Side-Chain Changes in a Minibinder for a Fibrobacter succinogenes Major Paralogous Domain-Containing Protein

The target, from a Bacteroidota bacterium, had the sequence: MEPENGEELVLGGKEYKTIKINNTIWMAENLSLLVKDSWFYNDNALYGATFGRLYTWQAAIEACPEGWRLPTLEDWSEMLHVLGGEEKACSALKPGGTSGFDALFAGYRTLKGDFLSIERAADFWTSTEAGDSNAWLFYIIFKKEKVFRIIDDKRCGFSVRYIKE

The 89-residue starting binder had the sequence: MNVNIEIYHSYDPEDGTTYFHVDVDSDNVTKEEIKDTILEERGDEVGDLPIYVNLYYDGKEVQFKLRDIYAMSDEEYIKQLTKELNKEN

A model of the two together, with the target as the first chain:
Amino acid sequence: MEPENGEELVLGGKEYKTIKINNTIWMAENLSLLVKDSWFYNDNALYGATFGRLYTWQAAIEACPEGWRLPTLEDWSEMLHVLGGEEKACSALKPGGTSGFDALFAGYRTLKGDFLSIERAADFWTSTEAGDSNAWLFYIIFKKEKVFRIIDDKRCGFSVRYIKE
Amino acid sequence: MNVNIEIYHSYDPEDGTTYFHVDVDSDNVTKEEIKDTILEERGDEVGDLPIYVNLYYDGKEVQFKLRDIYAMSDEEYIKQLTKELNKEN
Repeated sequence: MEPENGEELVLGGKEYKTIKINNTIWMAENLSLLVKDSWFYNDNALYGATFGRLYTWQAAIEACPEGWRLPTLEDWSEMLHVLGGEEKACSALKPGGTSGFDALFAGYRTLKGDFLSIERAADFWTSTEAGDSNAWLFYIIFKKEKVFRIIDDKRCGFSVRYIKE
Repeated sequence: MNVNIEIYHSYDPEDGTTYFHVDVDSDNVTKEEIKDTILEERGDEVGDLPIYVNLYYDGKEVQFKLRDIYAMSDEEYIKQLTKELNKEN
């Protein structure tokens, strides 16, 4: 068990926690960098201290600092495999789980601009596109014991966790 | 089971989309009962591909993502359904 945090992410004056899962360094908290096409849940900055911000897919891509990247579908799939598959990985990824990932249930912003499911859903963009208008994301629902994936419109607002190149 | 709510499934093999079609045939069915009935059907394979609920209720067709039916609180669900039912068009 190596605690490893050899490389930290500092972005916008904030140092983000990271963790090593297998041989890959992941952010261990949600991005909170203020950029165009990002939002606090319900436009309320009090949520930002805990949950970070929600980003469109393009904002997630463009905000990514040098030396880091938005995970692909394959990056997520490999992490889930290392953590024991979709069901066992769910427990490991949730707050207080063995991975240290601490998937916060930040909810998301719909295409129509509504915010839904704070404290009930955790959604994370991948860089993997599904046609011109959609991209893949992974999500966890608080009462479910499996990590899911789905495509959705790039204009939705989801949480962002980068990995180190 | 609510006899005033009929649910059937269809699958579009060209894009992989699964639909739950939910027909409500009574003004005595509450919004909460519709949600509970959908959850009892348990799309056991709430999985990798998009699943949508096409709800035919109060003379209107409203679409939800199945994942949202599982994730929303009852309060959120009622607010969203009421909003969709009140739309002009």

The site lay on target strands bearing Tyr108, Asp114, Leu116, Asp123, Tyr139, Ile141, Phe148 and Asp152, bordered by loops carrying Tyr41, Lys112, Arg120 and Lys144. All complexes were modeled, and all outcomes predicted from them rather than measured. Each candidate was made by changing the parent, the best binder up to that point, and was compared with it.

1. With histidine in place of Arg67 and alanine in place of Lys83, the candidate was expected to be a much weaker binder. Arg67, in helix 2, had lain against target Tyr108 and Tyr139 and paired with Asp123; Lys83, in helix 3, had paired with target Asp114. No reliable pose emerged, plausibly because neither replacement offered a long, positive side chain.

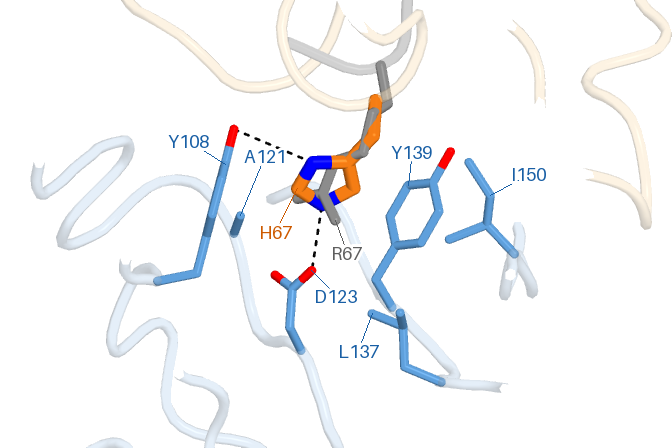
Histidine in place of Arg67 near target Tyr108, Asp123 and Tyr139, with the old side chain gray, the new orange and target residues blue. In every panel, a dashed line is a polar contact in that particular model; the description keeps to bonds found in a majority of the models.

2. Tryptophan in place of Met72 and phenylalanine in place of Glu76 gave a far weaker expected binder. Both original residues, in a loop and helix 3 respectively, had touched target Leu116, and Glu76 had hydrogen-bonded to the target backbone at Ser117. Phenylalanine could not supply that bond, and either ring may have crowded Leu116, although the placement was too uncertain to tell.

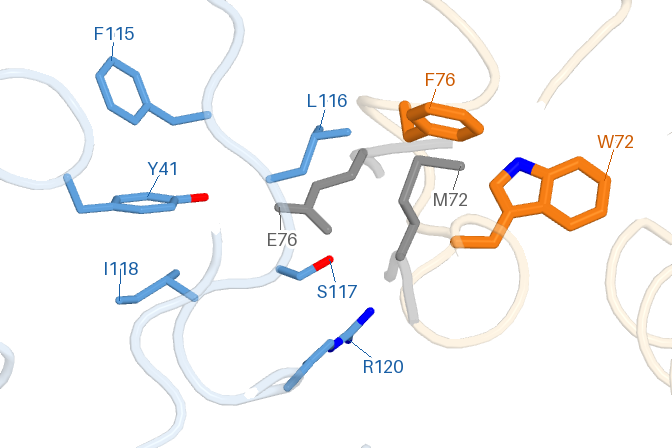
Tryptophan in place of Met72 and phenylalanine in place of Glu76, near target Leu116, Ser117 and Arg120.

3. Valine in place of Arg67, with glycine in place of Ala71, was predicted to make a much weaker binder. Docking became uncertain. Valine could not reproduce the salt bridge to target Asp123, while glycine removed the methyl group resting on target Ile141 and may have loosened helix 2.

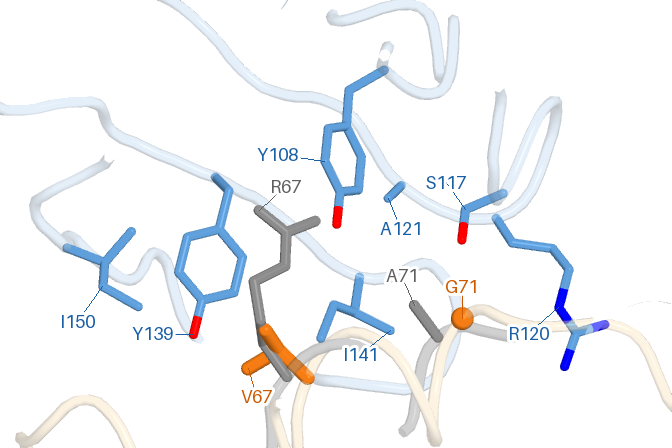
Valine in place of Arg67 and glycine in place of Ala71, near target Tyr108, Tyr139 and Ile141.

4. A candidate with tyrosine in place of Ala71 and phenylalanine in place of Glu76 was expected to bind far more weakly. Ala71 had sat against target Ile141, its backbone bonded to target Arg120, which suggested little room for a ring. The model gave no dependable pose, and the change at Glu76 could equally have been responsible.

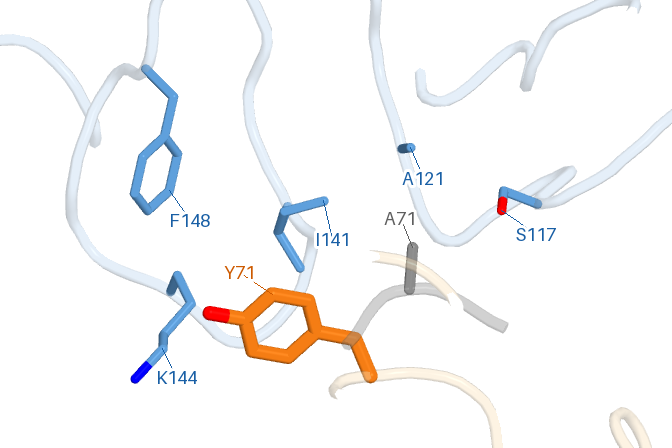
Tyrosine in place of Ala71, near target Ser117, Ile141 and Phe148.

5. Tryptophan in place of Met72 and lysine in place of Glu76 produced a much weaker predicted binder, with no settled orientation. Lysine kept position 76 polar but could not accept a hydrogen bond as glutamate could. Tryptophan may also have fitted target Leu116 less well than the flexible methionine.

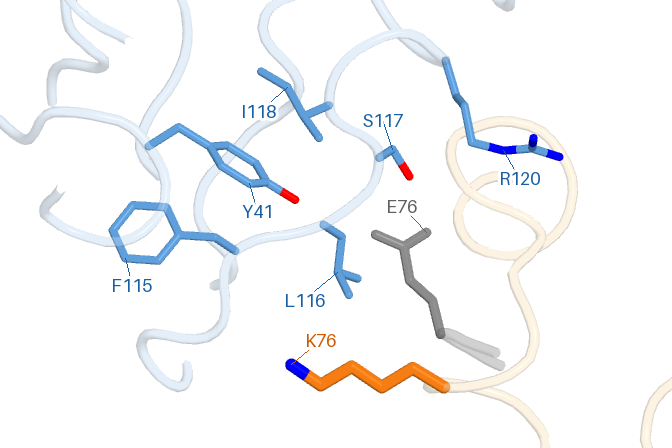
Lysine in place of Glu76, near target Tyr41, Leu116 and Ser117.

6. With glutamine in place of Leu49 and valine in place of Ile78, the candidate was expected to be a stronger binder, and it became the parent. In its loop, Leu49 had only grazed target Trp136, whereas glutamine settled against target Ile151. Position 78, in helix 3, made no lasting target contact either way. The new packing may have helped, but the changes were not tested separately.

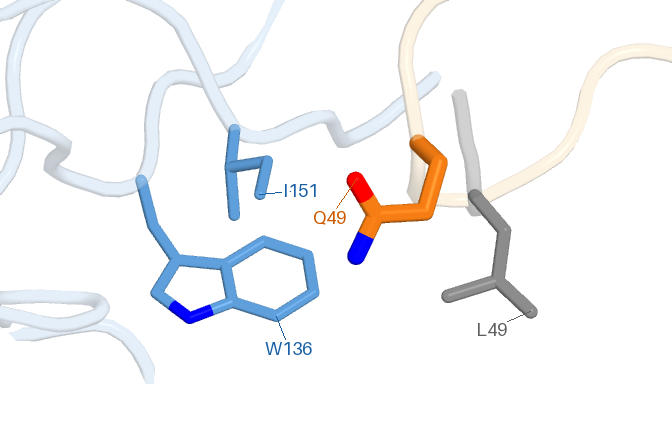
Glutamine in place of Leu49, near target Trp136 and Ile151.

7. Serine in place of Arg67 and tyrosine in place of Glu76 yielded a far weaker expected binder that could not be placed reliably. Serine lacked the charge and reach to engage target Asp123 and the neighboring tyrosines. In this parent, Glu76 had bonded to target Tyr41 as well as Ser117, an arrangement probably ill suited to a bulky phenol.

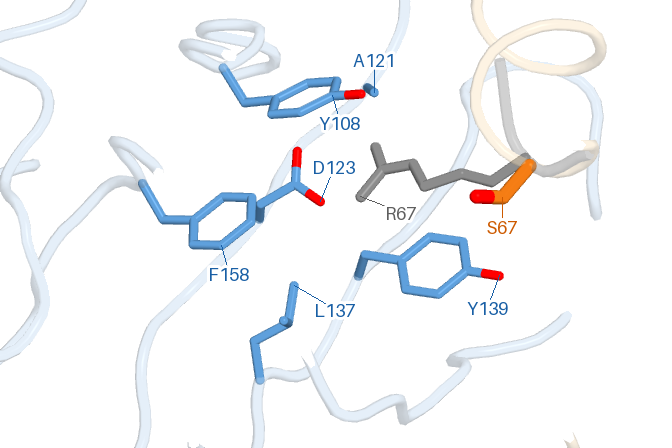
Serine in place of Arg67, near target Tyr108, Asp123 and Tyr139.

8. Arginine in place of Lys65, alongside phenylalanine in place of Glu84, was expected to make the binder much weaker. Lys65, in strand 4, had paired with target Asp152, while Glu84, in helix 3, had just brushed target Lys112. Because arginine preserved the charge and the glutamate contact was marginal, these contacts did not readily explain why the pose became unreliable.

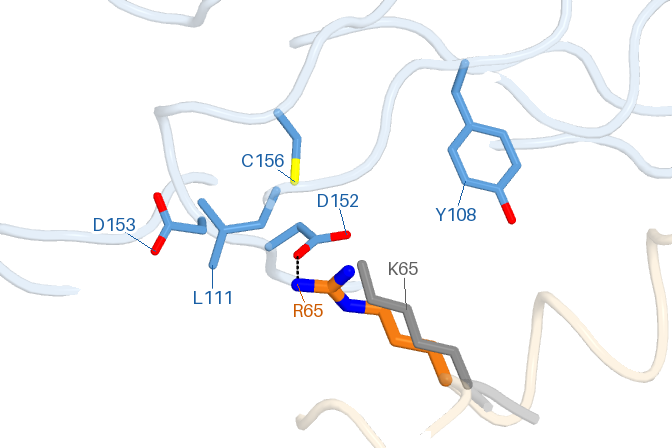
Arginine in place of Lys65, near target Tyr108 and Asp152.

9. Glycine in place of Gln49 and glutamate in place of Lys87 gave a weaker predicted binder. Position 87, previously without a stable contact, formed a salt bridge with target Lys112, and binder Tyr70 gained packing against target Ile141. Glycine, however, gave up target Ile151 and scarcely reached Arg149. That loss, or added loop flexibility, may have outweighed the gains.

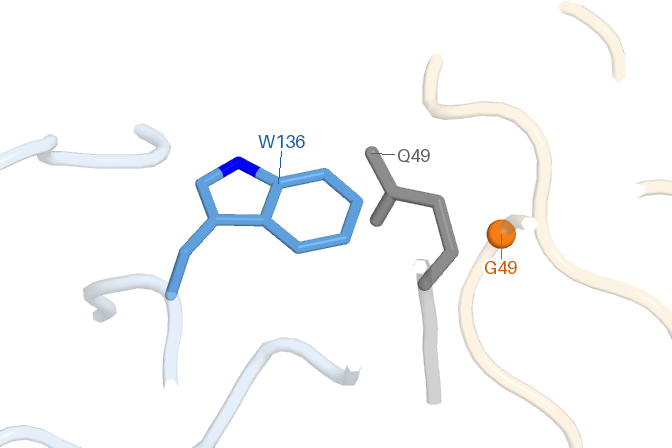
Glycine in place of Gln49, near target Trp136.

10. With phenylalanine in place of Asp48 and arginine in place of Lys83, a much weaker binder was expected. The loop residue Asp48 had touched target Trp136, paired with Arg149 and bonded backbone to backbone with Ile151; phenylalanine held no contact. The binder shifted, gaining some packing elsewhere but separating Ala71 from target Ile141 and Glu76 from target Tyr41. Since Arg83 kept the bridge to target Asp114, position 48 seemed the likelier cause.

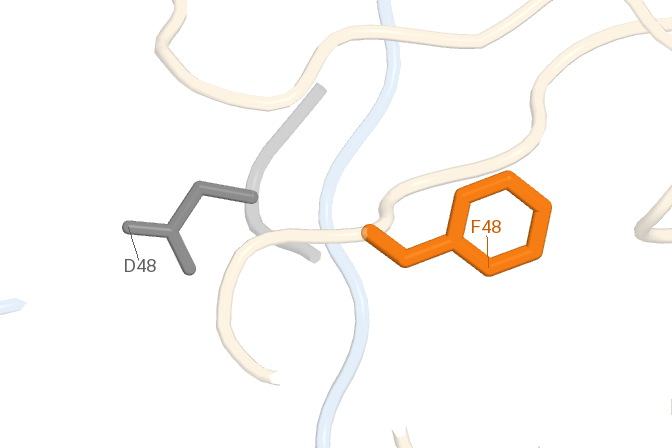
Phenylalanine in place of Asp48, with no target residue near enough to be drawn.

11. The candidate carrying valine in place of Ala71 and lysine in place of Glu76 was predicted to be a far weaker binder. Its pose was unresolved. Branched valine may have been awkward in the helix beside target Ile141, while lysine reversed the charge of a residue bonded to target Tyr41 and Ser117.

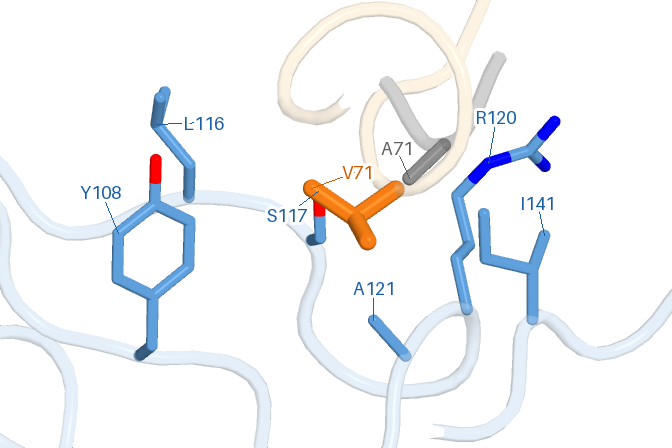
Valine in place of Ala71, near target Arg120 and Ile141.

12. Asparagine in place of Asp68 and threonine in place of Met72 made for a much weaker expected binder, lacking a trustworthy pose. Asp68, in helix 2, had touched and hydrogen-bonded to target Tyr108, and a neutral amide may have held that bond less well. Threonine was perhaps too short to cover target Leu116 as methionine had.

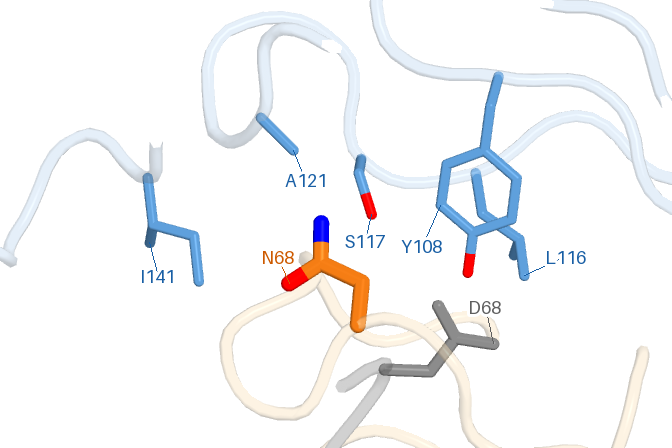
Asparagine in place of Asp68, near target Tyr108 and Leu116.

13. Arginine in place of Lys35 and leucine in place of Gln80 gave a stronger expected binder, which became the parent. Leucine, in helix 3, kept glutamine's contact with target Leu116, probably as a better hydrophobic match. Position 35, in helix 1, went from no regular contact to lying near the like-charged target Arg120, as binder Lys31 left it. Binder Gly43 and Val46 engaged target Lys144, and Gly47 bonded to target Tyr139, although Asp48 lost its bridge to target Arg149. Neither change could be credited alone.

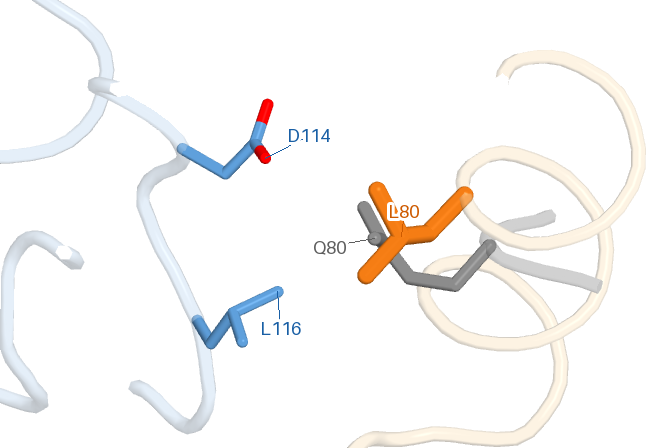
Leucine in place of Gln80, near target Asp114 and Leu116.

14. With glutamate in place of Tyr8 and arginine in place of Gln49, the candidate was expected to be a weaker binder. Position 8, in strand 1, stayed clear of the target. Gln49 had only skimmed target Ile150 in this parent, whereas arginine lay against Ile151, and binder Asp48 regained target Trp136 and Ile151. Binder Gly43 and Val46 lost target Lys144, however, which may have mattered more.

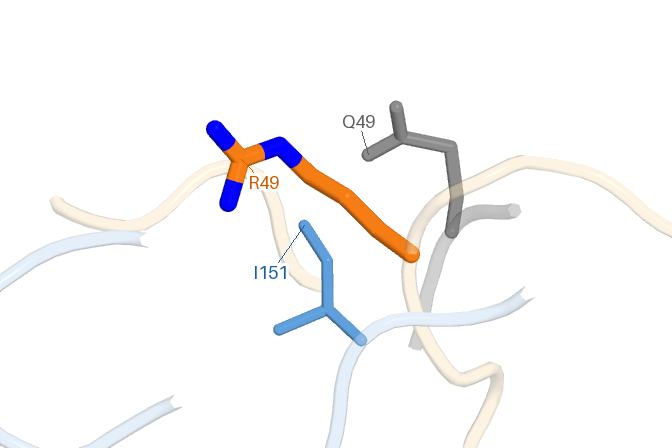
Arginine in place of Gln49, near target Ile151.

15. Valine in place of Ile34 and lysine in place of Glu61 resulted in a weaker predicted binder. Neither position, in helix 1 and strand 4 respectively, had a persistent target contact before or after, so the effect was presumably indirect. Binder Asp44 and Asp48 gained salt bridges to target Lys144 and Arg149, but Gly43 and Val46 lost their hold on Lys144.

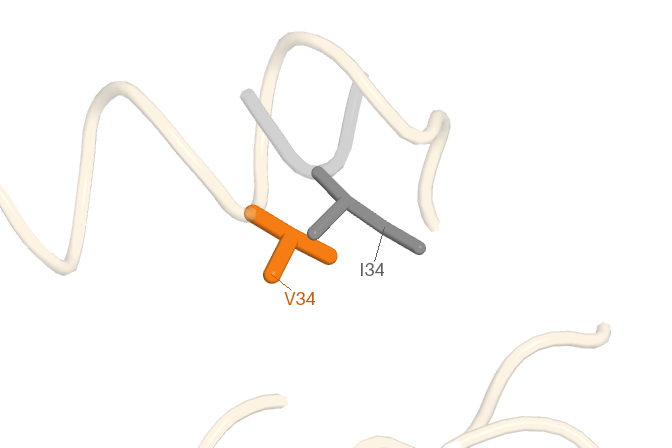
Valine in place of Ile34, with no target residue within drawing range.

Candidate 13 was the best overall, carrying Arg35, Gln49, Val78 and Leu80. Its interface was modeled with confidence, and it was expected to be a much stronger binder than the starting design.

Its sequence was: MNVNIEIYHSYDPEDGTTYFHVDVDSDNVTKEEIRDTILEERGDEVGDQPIYVNLYYDGKEVQFKLRDIYAMSDEEYVKLLTKELNKEN

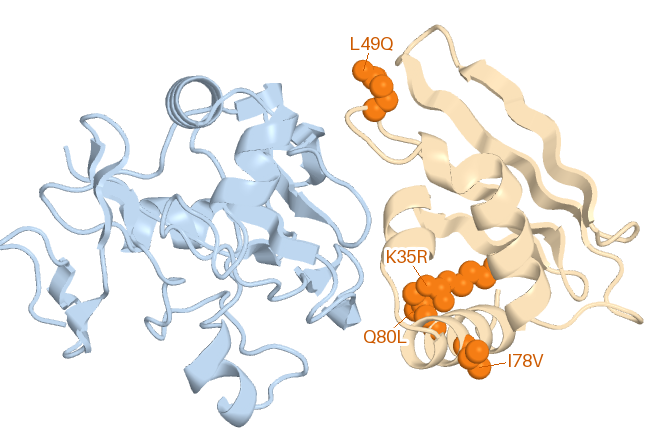
The final complex, with the target pale blue, the binder pale orange and side chains differing from the start as orange spheres.

Because all changes came in pairs, preferences at single positions remained inferences. The predictions favored nonpolar cover for target Leu116 from binder Met72 and Leu80, and a small Ala71 beside Tyr70 against target Ile141. They favored positive side chains at binder positions 65, 67 and 83, facing target Asp152, Asp123 and Asp114. Carboxylates suited binder position 68 against target Tyr108, position 76 against Tyr41 and Ser117, and position 48 near Lys146 and Arg149. Contact between binder residues 43 to 47 and target Lys144 and Tyr139 also appeared worth keeping. The predictions argued against shortening Arg67, replacing Ala71 or Glu76, putting rings at positions 48 or 72, and assuming that an added salt bridge would compensate for lost packing.